Student: What surface does this nanobody cover on its target, phosphoribosyl-ATP pyrophosphatase from Bacillota?

The target sequence is: MNELAVLYDTILQRKANPEAGSYTTYLFEKGLEKILKKVGEESSEVLIAALTQSKTNQINELGDLFYHLMVLMVEKGITLEEVNAELTRRSQKTHNKKAERKPIEQL

The starting nanobody is: ELQLVESGGGLVQAGGSLTVSCAASGFTLSKYYVGWSRQAPGKERELVAAIDSDGDTYYADTVKGRFTISRDNAKNTLYLQMNSLKPEDTAMYYCAKGFSGHGDSGWYWGQGTQVTVSG

Modelled complex:
């Protein structure tokens, strides 16, 4: 099971079904500027953890960053599938877009 | 490691006041959404107050105007000042840290401190 995909779906469901006391609901109610600030803050915490802290702390800060990035994605209507499709396209484009050689059978 | 240790609970008469506190270790309180939940016997856990990294606060309707959340960043300690206490406020009070990765607004809780309000 891809826990990032599970996390994304849960955030999406929370946006559709707000709940008092929910941190995810709180972020969506505060809106884009708060969400962006949290992404920036968690990004900085990852940098600090990578320089000076344990692997456990680095993993925790990365998890926090991924969560807030997914909140941002839901706020902007960007799906994991869309991001994955772009990454897949990049992987398939490791061979540059030069003039194609025609297959021998076609010559 | 991440720890939340509550203290300051006790027995208080209705109309009285009490402050509970939470010493946090293993993370910096002021960087996260942190707060207080309570649970009375046979009832669901309820978030009663929270404060975010910007100082914005949340209060449940049942405690607005009576409870005040605050923190002391130098001591990495969270407080809940409870005024005008009612018997309905009797509960175990838990310090809570919100965390990502549990898709339903997950919370990490301490072991709690008992507040009992007698009429």
């Amino acid at each position: 099971m891809n826990e990032l995909a599970v996390l994304y779906d849960t955030i999406l469901q929370r946006k559709a079904n707000p709940e008092a006391g929910s941190y995810t609901t709180y972020l969506f109610e505060k809106g884009l500027e708060k969400i962006l600030k949290k992404v920036g803050e968690e990004s900085s915490e990852v940098l600090i953890a990578a320089l000076t802290q344990s692997k456990t702390n680095q993993i925790n800060e990365l998890g926090d960053l991924f969560y807030h990035l997914m909140v941002l994605m839901v706020e902007k209507g960007i799906t994991l599938e869309e991001v994955n499709a772009e990454l897949t396209r990049r992987s398939q484009k490791t061979h540059n877009k030069k003039a194609e050689r025609k297959p021998i059978e076609q010559l | 490691e991440l720890q939340l240790v509550e203290s300051g609970g006790g027995l208080v008469q209705a109309g009285g006041s009490l402050t509970v506190s939470c010493a946090a270790s293993g993370f910096t309180l002021s960087k996260y959404y942190v707060g207080w939940s309570r649970q009375a016997p046979g009832k669901e856990r309820e978030l009663v107050a929270a404060i975010d990294s910007d100082g914005d606060t949340y209060y449940a309707d049942t405690v607005k105007g009576r409870f005040t959340i605050s923190r002391d960043n130098a001591k990495n300690t969270l407080y809940l000042q409870m005024n005008s206490l009612k018997p309905e406020d009797t509960a175990m009070y838990y310090c809570a840290k919100g965390f990502s990765g549990h898709g339903d607004s997950g919370w990490y809780w301490g072991q709690g401190t008992q507040v009992t309000v007698s009429g």

Tutor: It covers a largely helical face, including the target's aromatic Tyr23, Tyr26 and Tyr67, basic Lys30, Lys34 and Lys37, and acidic Glu41, Glu45 and Glu61. All structures and outcomes here are computed predictions, untested by experiment. Numbering runs sequentially along each chain, without an antibody scheme.

Student: How should the first round's variant, with Lys31Arg, Tyr33Phe, Ser105Thr and Trp107Tyr, rank against the start?

Tutor: Far above it in predicted binding, so it becomes the baseline. In CDR1, Arg31 keeps the salt bridge to target Glu45, and Phe33 still rests against target Tyr23 and Tyr26. Neither new CDR3 residue makes a steady contact. The pose shifts, with binder Asp52 reaching target Lys38 and binder Tyr58 hydrogen-bonding to the target's Gly21 backbone. This round alone cannot apportion credit.

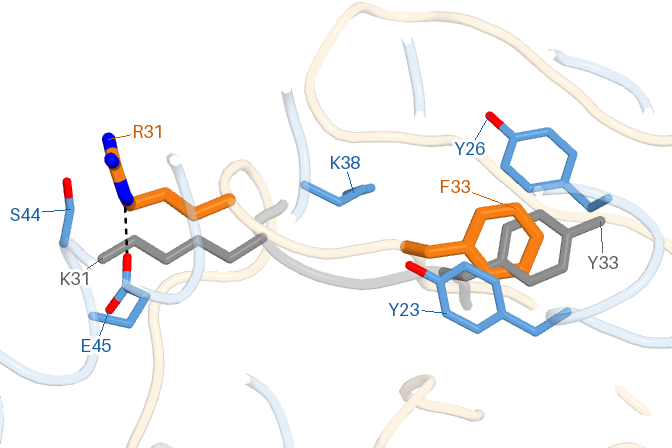
Lys31Arg and Tyr33Phe near target Tyr23, Tyr26 and Glu45, with old side chains gray, new ones orange and target residues blue. These views use one predicted model apiece and draw its polar contacts as dashes; only those that persist from model to model count as bonds in the text.

Student: What happens to binding with the reversal Tyr107Trp?

Tutor: It is predicted to deteriorate, so Tyr107 stays. Tryptophan only grazes target Gly21, and tyrosine has no steady partner here, so the contacts leave the preference unexplained.

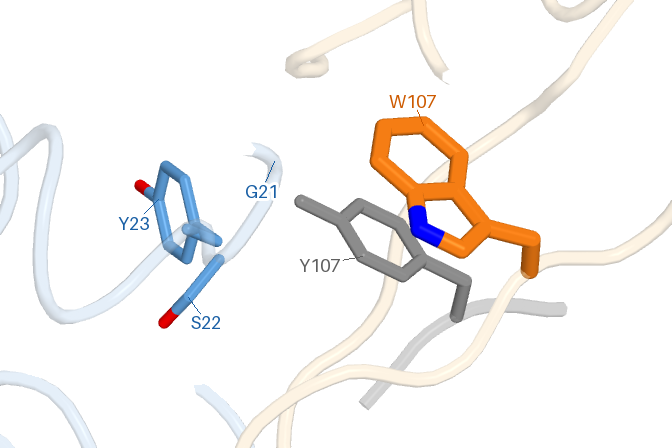
Tyr107Trp beside target Gly21, Ser22 and Tyr23.

Student: Would Gly98Ala with Ser100Pro make a stronger or weaker candidate?

Tutor: Stronger, the predictions suggest, and both are carried forward. In CDR3, Ala98 meets target Tyr23, while Pro100 keeps serine's contact with target Tyr67 and adds Tyr23 and His68. Compact nonpolar groups plausibly suit these rings, though either mutation could be responsible.

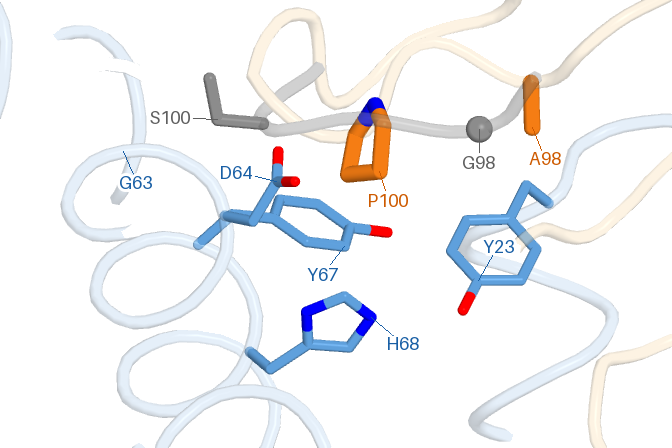
Gly98Ala and Ser100Pro with target Tyr23, Tyr67 and His68.

Student: How would you describe the impact of His102Pro?

Tutor: Positive for predicted binding, and it joins the baseline. Histidine has no lasting contact, whereas proline nestles against Val6 and Leu7 on a target helix. Its ring probably covers this hydrophobic patch and may also stiffen CDR3.

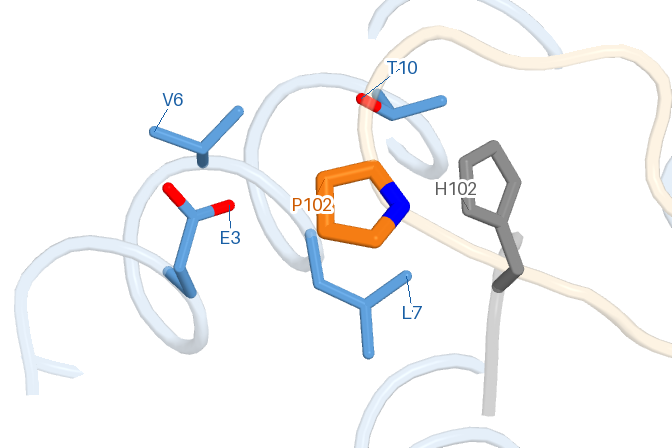
His102Pro near target Val6 and Leu7, with the old binder laid onto the new pose.

Student: Where does Phe33Val with Pro102Asp rank?

Tutor: Far below the baseline in the predictions. No reliable pose emerges. Removing the ring beside target Tyr23 and Tyr26 could hurt, as could bringing a charge to target Val6 and Leu7.

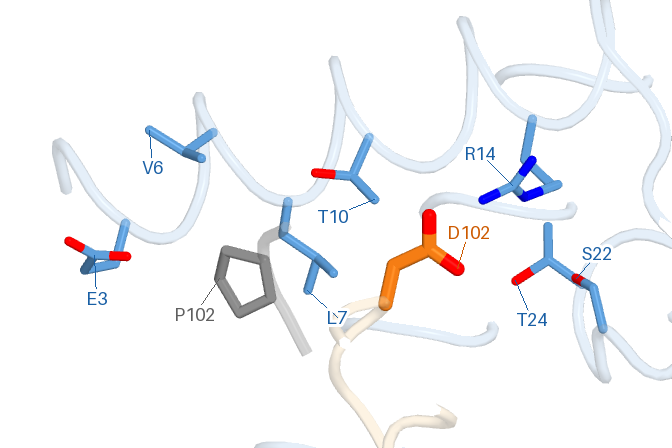
Pro102Asp near target Val6 and Leu7, with the variant laid onto the earlier pose.

Student: What happens when the binder carries Phe33Tyr and Pro102Leu?

Tutor: Modelled binding deteriorates. Tyr33 retains the contacts with target Tyr23 and Tyr26, but Leu102 leaves target Val6 and Leu7 for Glu3. Hydrogen bonds from binder Gly103 to target Thr10 and from binder Tyr107 to target Tyr23 disappear, suggesting that CDR3 sits less well.

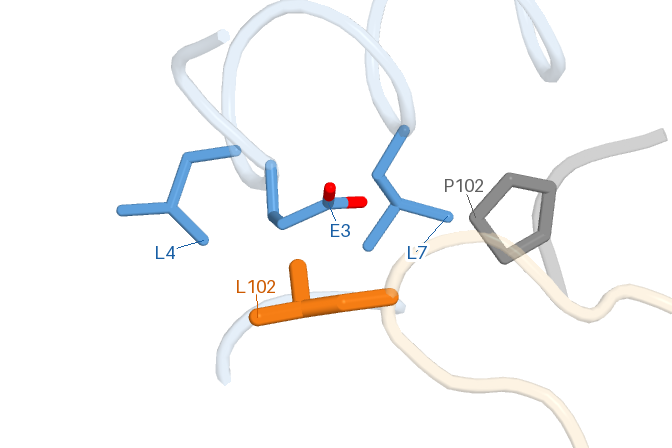
Pro102Leu near target Glu3, Leu4 and Leu7, with the old binder laid onto the new pose.

Student: Is the Gly101Met variant stronger or weaker?

Tutor: Weaker, by prediction. This CDR3 glycine brushes target Leu7 and Thr10, and methionine merely skims Leu7. The loop may need glycine's flexibility, but the contacts say little.

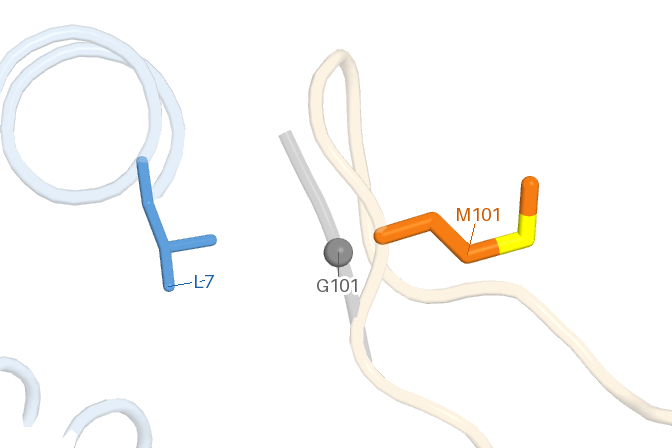
Gly101Met beside target Leu7.

Student: What is the impact of Gly106Ser?

Tutor: It is expected to be negative. Neither residue holds the target, yet binder Pro102 loses target Leu7, and the binder's Gly103 backbone loses its hydrogen bond to target Thr10. The effect may travel through the shape of CDR3.

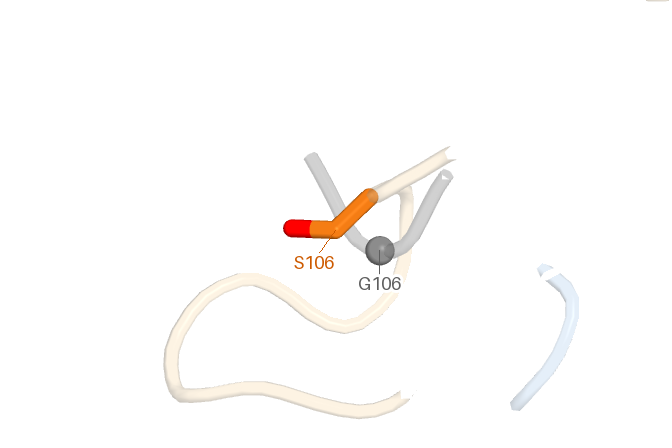
Gly106Ser, with no target residue close enough to be drawn.

Student: How does Asp52Trp rank against the baseline?

Tutor: Far below it in computed binding. This CDR2 aspartate hydrogen-bonds to target Tyr26 and forms salt bridges with Lys34 and Lys38. Tryptophan spreads across target Tyr23, Tyr26, Leu27, Lys30 and Lys34 but forfeits those polar bonds. Broader contact apparently cannot replace matched charges.

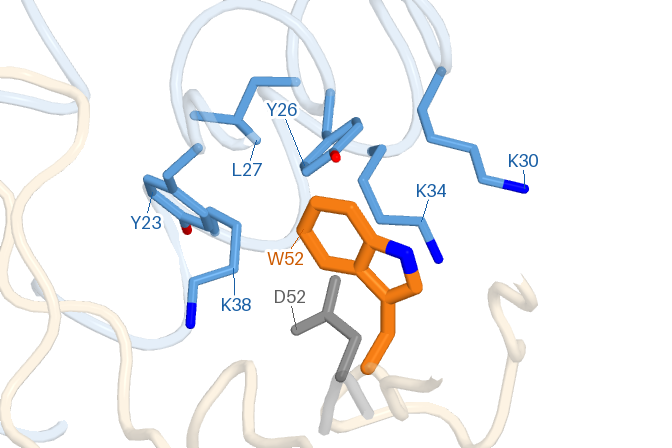
Asp52Trp among target Tyr23, Tyr26, Lys34 and Lys38.

Student: What happens with Arg31Lys, Phe33Arg, Ala98Gly and Pro102Gly together?

Tutor: Predicted binding declines. In a shifted pose, Lys31 still pairs with target Glu45, while Arg33 keeps target Tyr23, loses Tyr26 and bonds to the Gly21 backbone. The glycines give up their predecessors' contacts with target Tyr23, Val6 and Leu7. Reduced nonpolar contact is a plausible cause.

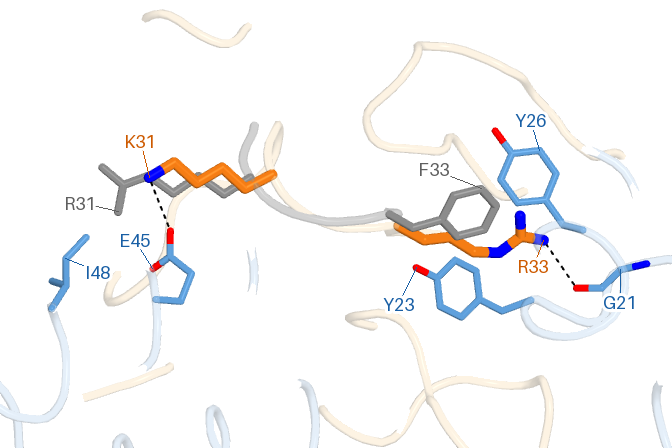
Phe33Arg and Arg31Lys with target Gly21, Tyr23, Tyr26 and Glu45.

Student: Would Arg31Lys, Phe33Asn, Asp56Ser and Ala98Leu give a stronger or weaker candidate?

Tutor: Much weaker, according to the prediction, with no dependable pose. The binder loses its ring against target Tyr23 and Tyr26 and a charge facing Lys30 and Lys34, while leucine might crowd Tyr23. Any of these could contribute.

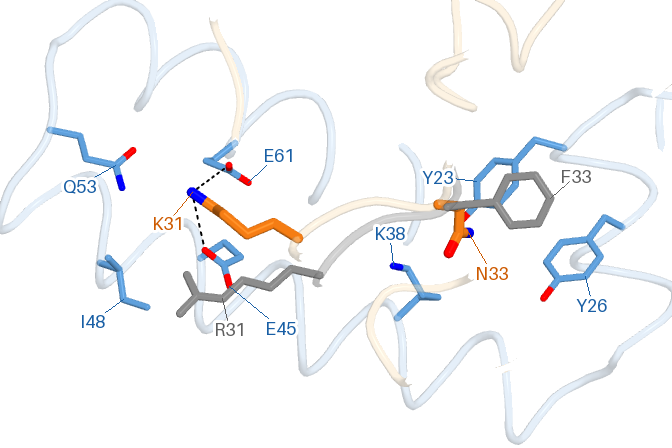
Arg31Lys and Phe33Asn with target Tyr23, Tyr26 and Glu45.

Student: How would you describe the effect of Phe33Tyr, Asp56Glu, Ala98Met and Pro102Leu?

Tutor: Strongly negative, as modelled. Tyr33 and Met98 still meet the target's tyrosines, and Glu56 preserves the salt bridges to target Lys30 and Lys34. However, the pose moves, Leu102 finds no stable partner, and binder Asp52 loses target Lys38. The larger side chains may disturb the fit despite their similar chemistry.

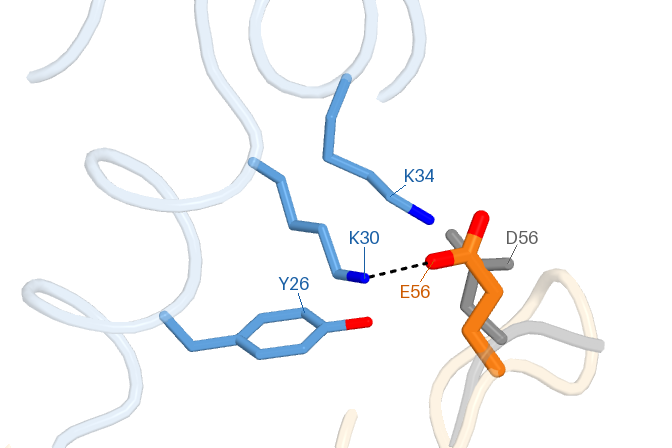
Asp56Glu beside target Tyr26, Lys30 and Lys34.

Student: Where does Phe33Tyr alone rank?

Tutor: About level in predicted binding, and the baseline keeps Phe33. Either ring lies against target Tyr23 and Tyr26. Binder Asp52 loses target Lys38 here too, apparently at little cost. That points to Pro102Leu as the likely liability when it is paired with Phe33Tyr.

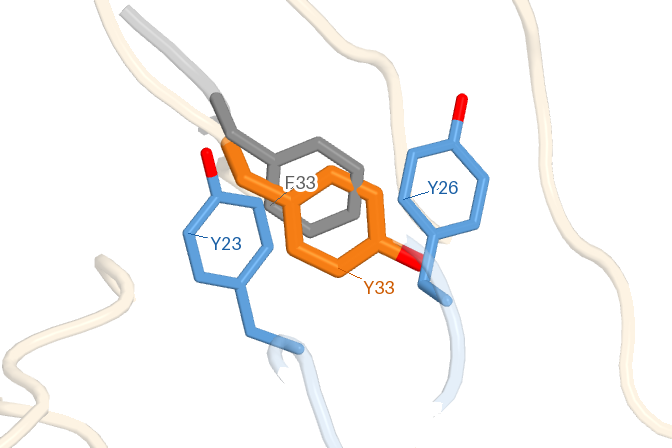
Phe33Tyr beside target Tyr23 and Tyr26.

Student: What happens to binding with Arg31Lys, Phe33Ala, Pro100Asp and Pro102Tyr?

Tutor: It is predicted to fall sharply, and the binder cannot be placed with confidence. The mutations remove the aromatic ring at 33 and the prolines facing target Tyr67, Val6 and Leu7. Asp100 might also repel target Asp64, but these effects cannot be separated.

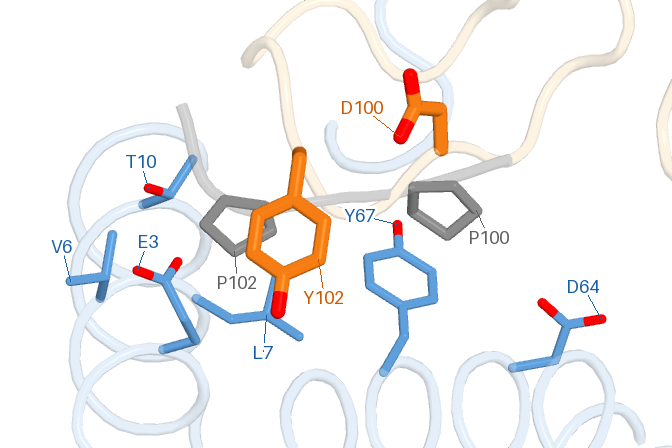
Pro102Tyr and Pro100Asp with target Val6, Leu7, Asp64 and Tyr67.

Student: Is a variant with Tyr32Arg, Asp52Thr, Ser53Asp and Tyr107Asn stronger or weaker?

Tutor: Far weaker, the predictions indicate. The pose shifts, and Arg32 trades tyrosine's contacts for salt bridges to target Glu42, Glu61 and Asp64. Thr52 keeps only its contact with target Tyr26. Asp53 takes over target Lys34 and Lys38 but lies near the like-charged Glu41, serine's former partner. Asn107 loses the hydrogen bonds to the target backbone at Gly21 and Tyr23. The new salt bridges seem unable to compensate.

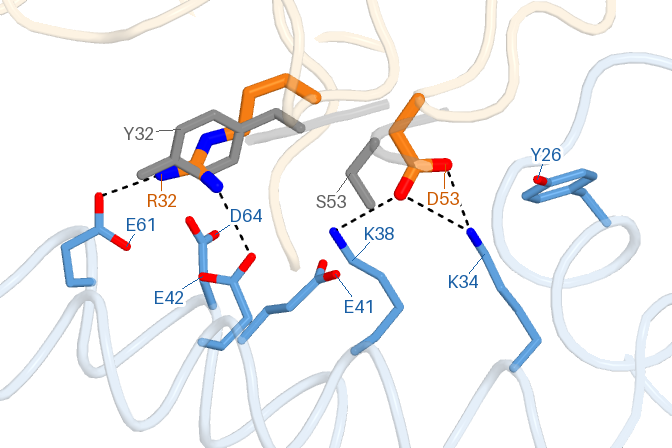
Tyr32Arg and Ser53Asp with target Lys34, Lys38, Glu41 and Glu61.

Student: What impact do Ser53Ala, Asp54Trp, Asp56Trp and Pro100Ile have?

Tutor: A large negative one is expected, and no trustworthy pose results. CDR2 gives up the hydroxyl that bonds to target Glu41 and the acids facing Lys30, Lys34 and Lys37. Bulky rings probably suit that charged surface poorly, though replacing the proline against target Tyr67 may also matter.

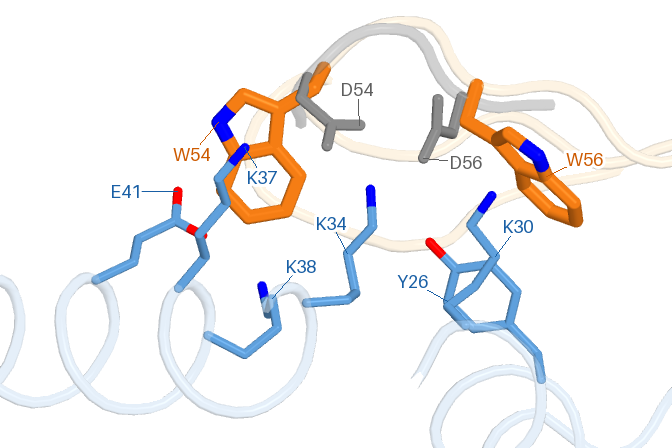
Asp54Trp and Asp56Trp with target Lys30, Lys34 and Lys37.

Student: How should Asp54Ile with Asp56Asn be ranked?

Tutor: Far below the baseline in modelled binding, again without a reliable pose. Both mutations remove negative charge opposite target Lys30, Lys34 and Lys37. With nothing else changed, at least one of these aspartates appears important.

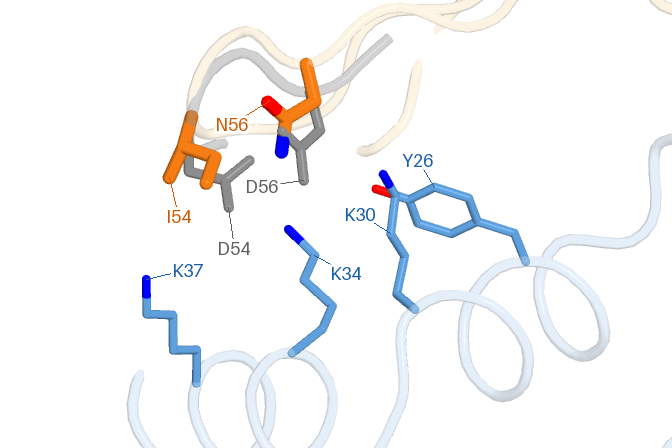
Asp54Ile and Asp56Asn with target Tyr26, Lys30, Lys34 and Lys37.

Student: What happens in the round with Arg31Gly and Gly103Ser?

Tutor: Binding is predicted to weaken. Gly31 cannot form the salt bridge to target Glu45, and Ser103 loses glycine's backbone hydrogen bond to target Thr10. Either loss could account for it.

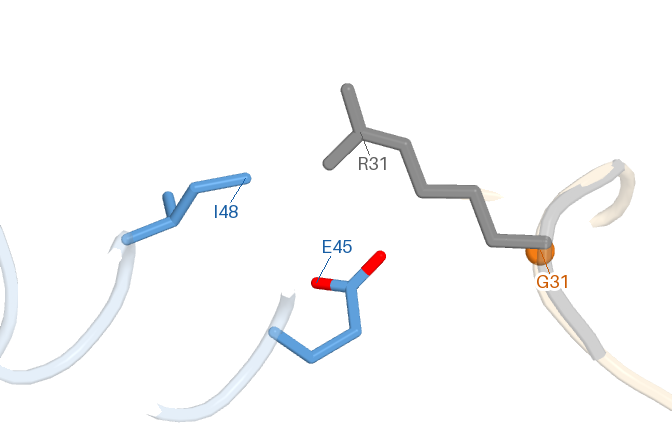
Arg31Gly near target Glu45 and Ile48.

Student: Which design is best overall?

Tutor: The baseline from the fourth round, predicted to bind far better than the start. It carries Lys31Arg, Tyr33Phe, Gly98Ala, Ser100Pro, His102Pro, Ser105Thr and Trp107Tyr.

Its sequence is: ELQLVESGGGLVQAGGSLTVSCAASGFTLSRYFVGWSRQAPGKERELVAAIDSDGDTYYADTVKGRFTISRDNAKNTLYLQMNSLKPEDTAMYYCAKAFPGPGDTGYYWGQGTQVTVSG

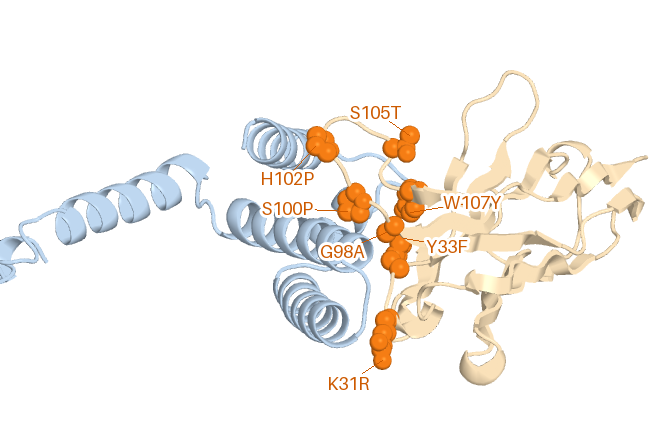
The whole final complex, with the target pale blue, the binder pale orange and side chains that differ from the start as orange spheres.

Student: So what does this target want from a binder?

Tutor: The predictions favor an acidic CDR2, with Asp52, Asp54 and Asp56 facing the target's lysines and Ser53 bonding to target Glu41. In CDR1, they favor phenylalanine or tyrosine at 33 against target Tyr23 and Tyr26. Binder Arg31 and Tyr32 engage target Glu45 and Glu61, though neither is tested alone.

In CDR3, they favor compact nonpolar residues: Ala98 and Pro100, supported as a pair, against target Tyr23 and Tyr67, and Pro102 against target Val6 and Leu7. Binder Gly103 and Tyr107 add hydrogen bonds. They argue against neutralizing the CDR2 acids, putting tryptophan at 52 or 107, and enlarging Gly101 or Gly106. Variants that drop the aromatic ring at 33 or replace Pro102 also rank lower, though always alongside other mutations.